# Mutating a minibinder against a Nonomuraea ester cyclase

The target is an ester cyclase from Nonomuraea.

Target sequence: MKDVVMRLYDEVLNQGKLEVADEIIASTLSTAPNDPPGPERVKQISTHIRSALPDMHFDIQDMIAEDNKVATRWILSGTHTGTFFGVPPTNQPVEIRACVIFELKDNQITNLWPVLDTSTLRPT

Starting minibinder: SRKARIKQLKEILSEGFGSMYDAYIESMQEEIDEMSPEEERELEKEYQEILREAKDDPELYRQAREFEKKYGKRTLLYKLKMGLEVLDKQ

A model of the two together, with the target as the first chain:
Amino acid sequence: MKDVVMRLYDEVLNQGKLEVADEIIASTLSTAPNDPPGPERVKQISTHIRSALPDMHFDIQDMIAEDNKVATRWILSGTHTGTFFGVPPTNQPVEIRACVIFELKDNQITNLWPVLDTSTLRPT
Amino acid sequence: SRKARIKQLKEILSEGFGSMYDAYIESMQEEIDEMSPEEERELEKEYQEILREAKDDPELYRQAREFEKKYGKRTLLYKLKMGLEVLDKQ
């Protein structure tokens, strides 16, 4: 289970290997009504983050697995050169910290529940 | 500029609304709640002026209503504040 979640961050997100999403994301994963099926939604997210933060990097701080769930704590870093969460580019470094719980079935991610700290996207 | 303000509102309203965006909004809830009545009133004026200047864009009005329905007016105004402050520094 941890290896699947690590592939999401290392391969799909950090390296932009979008085809890996077809292997590790369940087709039933939905984050909102009218979103594309799970793997395609994840590819869109990876592409969007990279368009806003071309030097994006997810740095996993902790990863804990129990039962059918994996909990992660991570820091996303990058340079804010495109619109991100509706914020115009500032050309400054950004960091977003998060905890995300993933649910897995049959070695695929079926759900996720994030909590974010986006304070570095706010003007000072 | 007026064009930049309209573009900023469009960018705020065009973001996808999923669990990651929900978590993003929740991360700012204290700041949203702490807006003063005076600040909220001034942002409301800016918001209404932007909507008037974009009067030929009915999709923008529809998106604004959907955003307000899901997250509330105060959240929309706080997002506008953030975006305008970045624009003012450029």

All structures and binding outcomes here are computed predictions, not experimental measurements.

## 1. E15D/M82R

The binder's loop residue E15 lies against target F85 and G86, hydrogen-bonding to the G86 backbone, while M82 in helix 5 rests on target R122 and P123. This candidate is expected to be a weaker binder, so the starting design remains the reference. No reliable bound arrangement emerges. An arginine beside target R122 could be repelled, but the two mutations cannot be separated.

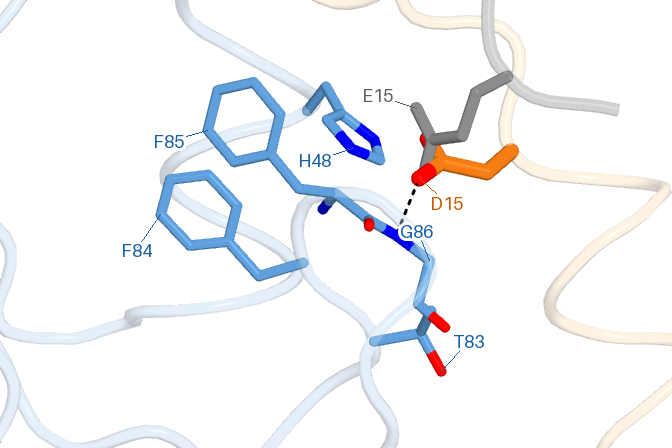
E15D near target H48, F85 and G86, with the old side chain gray, the new one orange and target residues blue. Each close-up shows one of several predicted models, with close polar atoms joined by dashes; the text counts only contacts that most of the models share.

## 2. K70R

K70, in binder helix 4, has no lasting contact with the target. With arginine here, the design is expected to bind more strongly and becomes the reference. R70 finds no stable partner either, so the contacts leave the gain unexplained.

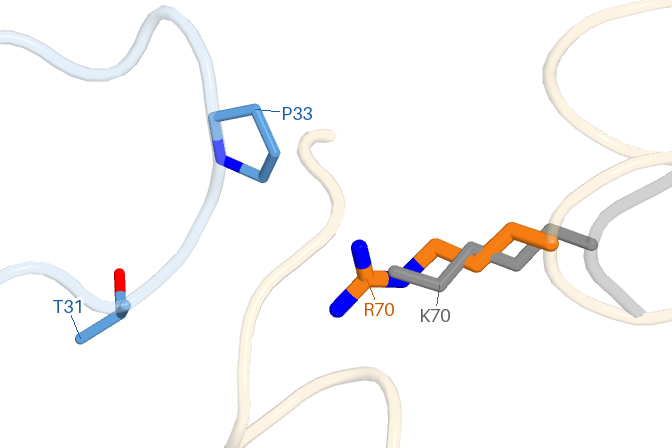
K70R with target T31 and P33.

## 3. Q8L/S27D

Q8 in binder helix 1 touches target P88 and hydrogen-bonds to the G86 backbone; S27 in helix 2 hydrogen-bonds to target T118. A stronger binder is expected, and both mutations are kept. L8 retains only the P88 contact. D27 meets target L116 and D117, hydrogen-bonds to the side chain and backbone of T118, and forms a salt bridge with R122. That network plausibly outweighs the like charge of D117, though L8 may also contribute.

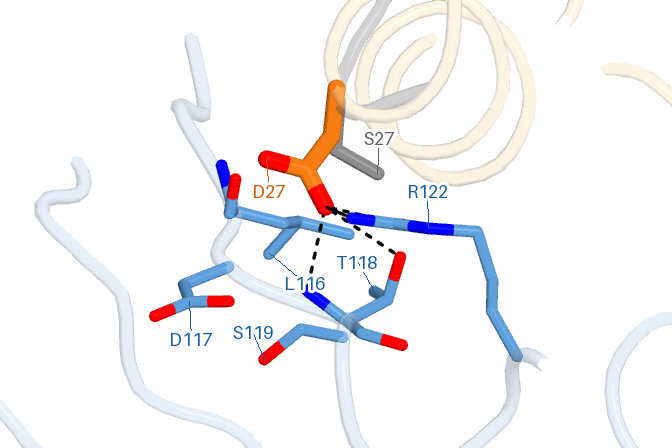
S27D among target L116, D117, T118 and R122.

## 4. R70A/L87D

Binder R70 only grazes target P33, while L87 in helix 5 leans on target P88. The pair is expected to give a far weaker binder and is dropped. The complex no longer has a well-defined arrangement. A carboxylate is probably a poor partner for the nonpolar proline ring, although losing R70 could matter too.

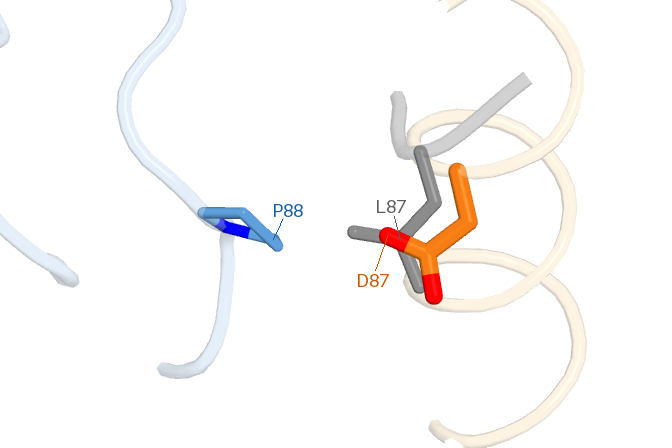
L87D beside target P88.

## 5. V86A

V86, in binder helix 5, sits against target P88 and T90. Trimming it is expected to make a much weaker binder, so valine stays. A86 reaches only P88, and binder M82 loses touch with target P123. This spot seems to need more hydrophobic bulk than a methyl group supplies.

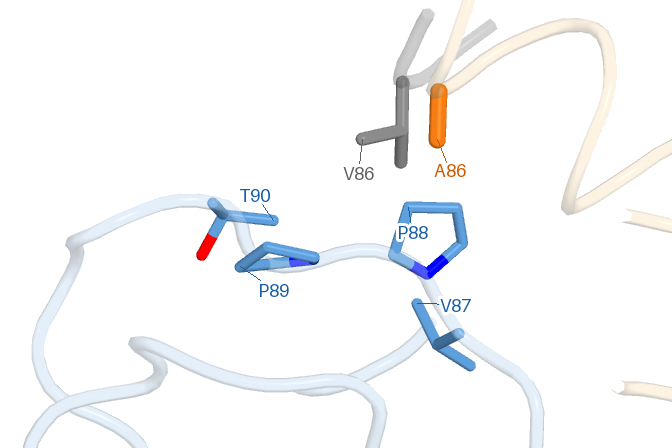
V86A with target V87, P88, P89 and T90.

## 6. Y24Q

Y24 in binder helix 2 lies across target F85 and T118. The glutamine version is expected to be a far weaker binder and is discarded. Yet Q24 keeps both partners and hydrogen-bonds to the F85 backbone, while binder I12, E15 and F17 gain contacts with target G86, F85 and R41, respectively. Apparently these cannot replace a broad aromatic ring against F85.

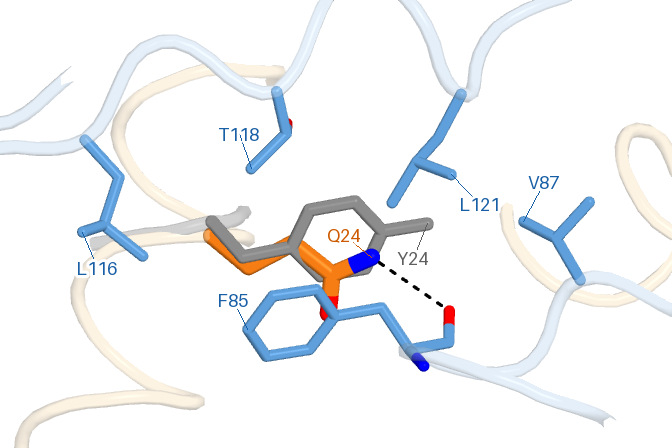
Y24Q near target F85, L116 and T118.

## 7. S19P/V86I

S19, at the start of binder helix 2, touches target P114 and shares a backbone hydrogen bond with T31; binder V86 contacts target P88 and T90. This candidate is expected to be a stronger binder and takes over as the reference. P19 gives up the hydrogen bond but nestles against target T31, L112 and P114, and I86 extends to P123. Either mutation could help through fuller nonpolar packing, and proline may also steady the helix's first turn.

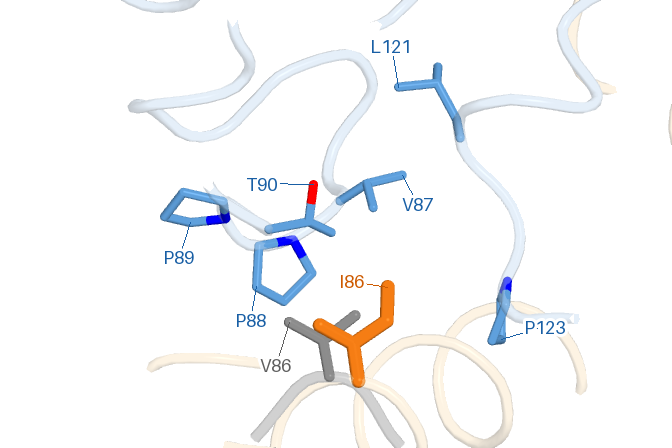
V86I with target P88, T90 and P123.

## 8. E11Y

E11 in binder helix 1 rests on target T83 and hydrogen-bonds to it. Tyrosine is expected to yield a weaker binder, and the reference stands. Y11 still touches T83 but lacks the hydrogen bond, suggesting that this threonine is better served by a carboxylate than by a ring.

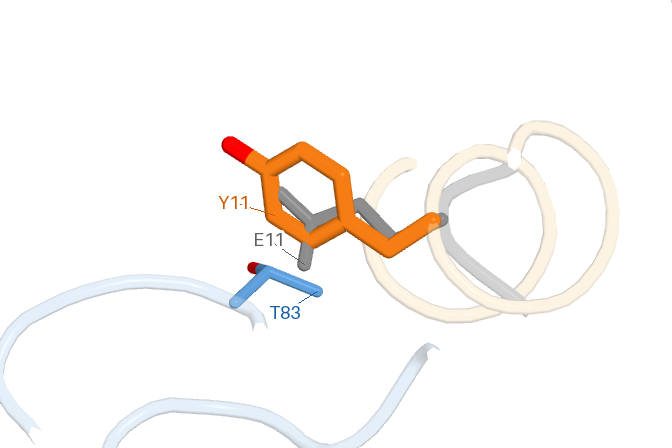
E11Y beside target T83.

## 9. E15G/M20F

In the reference, binder E15 touches target F85 and hydrogen-bonds to H48 and the G86 backbone; M20 in helix 2 covers target P114 and L116. Predicted binding is about the same, and neither mutation is kept. G15 has no persistent contact, whereas F20 adds target V100 and L112. A loss and a gain may cancel, or both positions may simply be tolerant.

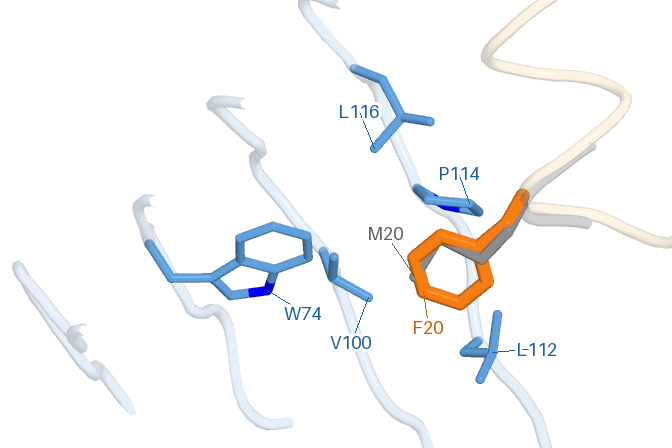
M20F among target V100, L112, P114 and L116.

## 10. Y21K

Y21, in binder helix 2, presses on target F85. A far weaker binder is expected from this mutation, which is set aside. K21 no longer holds the target, and a new contact between binder M20 and target W74 does not compensate. As at position 24, F85 appears to favor an aromatic neighbor.

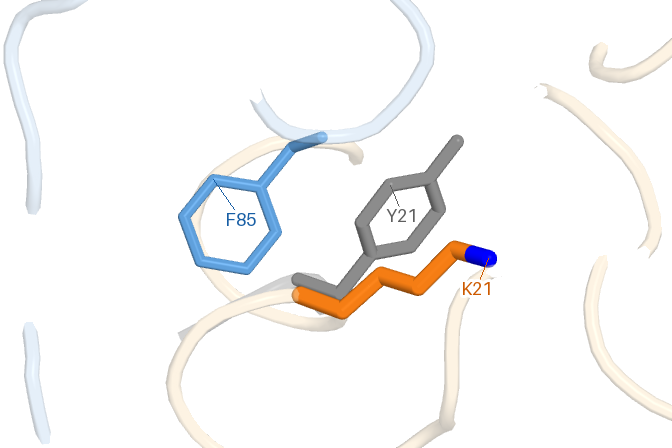
Y21K beside target F85.

## 11. E15L

This mutation alone replaces binder E15, the partner of target H48, F85 and G86. The candidate is expected to be a comparable binder, leaving the reference unchanged. L15 lies against H48 and F85 without hydrogen bonds, and binder M20 picks up target W74. The glutamate's polar contacts therefore look dispensable.

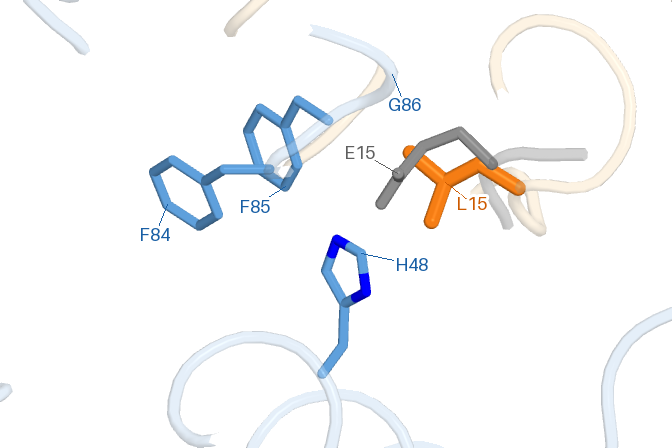
E15L with target H48, F85 and G86.

## 12. E11Q/D27V

Binder E11 hydrogen-bonds to target T83, and binder D27 engages target T118 and R122 alongside L116 and D117. Together the mutations are expected to make a much weaker binder, so both acids remain. No dependable binding geometry is found. Valine cannot reproduce the aspartate's salt bridge or side-chain hydrogen bonding, a likely cost, but E11Q may share the responsibility.

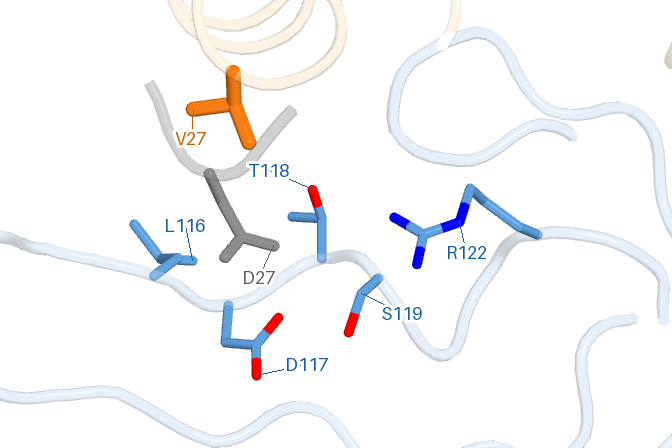
D27V among target L116, D117, T118 and R122.

## 13. R2M/E11D

In binder helix 1, R2 has no regular target partner, while E11 contacts T83. The result is expected to be a stronger binder and becomes the new reference. M2 stays uninvolved, and D11 keeps the packing and hydrogen bond with target T83. The shorter acid might hold that bond with less flexibility, but the contacts neither explain the gain nor assign it to one mutation.

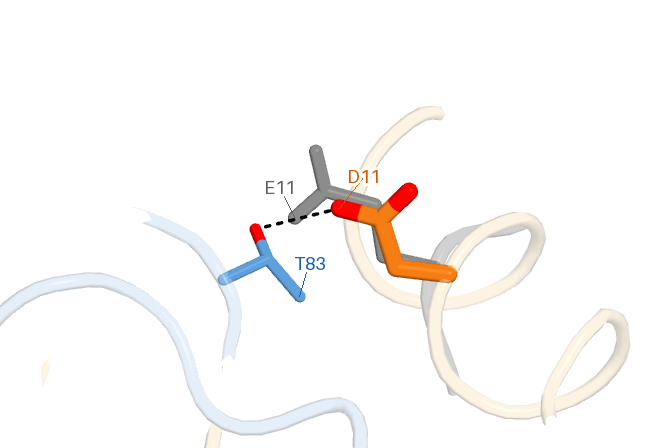
E11D beside target T83.

## 14. M20W

Binder M20 rests on target P114 and L116. With tryptophan, the design is expected to be neither a stronger nor a weaker binder, and methionine stays. W20 additionally reaches target W74, V100 and L112. This hydrophobic patch seems to accommodate a large ring without rewarding it.

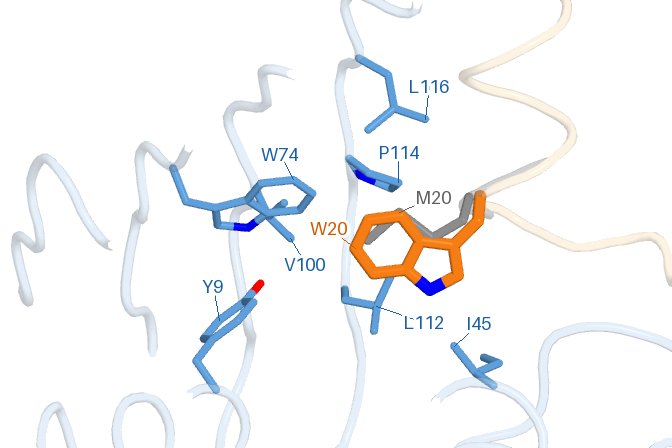
M20W among target W74, V100, L112, P114 and L116.

## 15. G16P

G16, in the binder loop before helix 2, just brushes target R41. Expected binding is essentially unchanged, so proline is not adopted. Both P16 and binder E15 now pack against target H48, which apparently adds little.

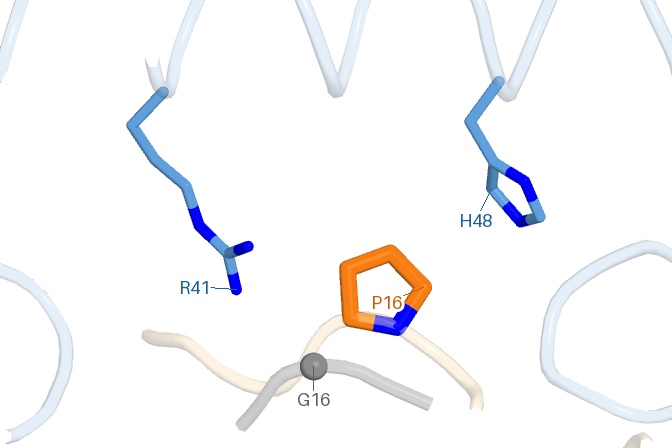
G16P with target R41 and H48.

## 16. M28L/S36T

M28 in binder helix 2 lies along target R122, while loop residue S36 makes no sustained contact. This candidate is expected to be a similar binder and is not carried forward. L28 preserves the R122 contact, binder E31 adds packing there, and T36 remains unengaged. Leucine can presumably cover the arginine's aliphatic stem much as methionine does.

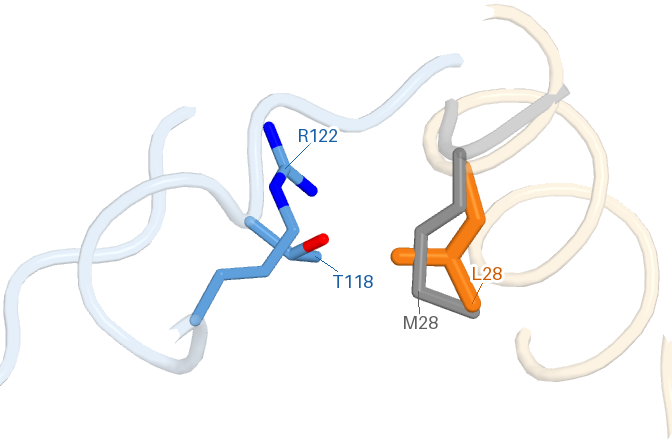
M28L with target T118 and R122.

## What this target wants from a binder

The best design is candidate 13, carrying R2M/Q8L/E11D/S19P/S27D/K70R/V86I. It is expected to be a far stronger binder than the starting design, and its interface is confidently predicted.

Final minibinder: SMKARIKLLKDILSEGFGPMYDAYIEDMQEEIDEMSPEEERELEKEYQEILREAKDDPELYRQAREFEKRYGKRTLLYKLKMGLEILDKQ

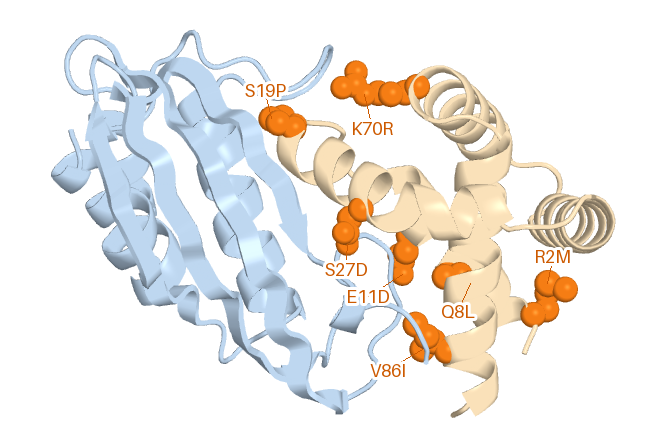
The final complex, with the target pale blue, the binder pale orange and side chains that differ from the start as orange spheres.

The predictions favor aromatic side chains at binder positions 21 and 24 against target F85, and a branched hydrophobic residue at 86 against target P88, T90 and P123. Single mutations to lysine, glutamine and alanine, respectively, all sharply weaken predicted binding.

They also favor an acid at binder position 11 for target T83, where tyrosine is best avoided. Aspartate at 27 for target T118 and R122, proline at 19 near target P114 and leucine at 8 on target P88 are supported only by paired mutations. The same caveat applies to avoiding valine at 27 and charges at 82 and 87.

Binder positions 15, 16, 20 and 28 look more permissive, and extra contacts around target H48 or W74 bring no predicted benefit. R70 is favored over lysine for reasons the interface does not reveal.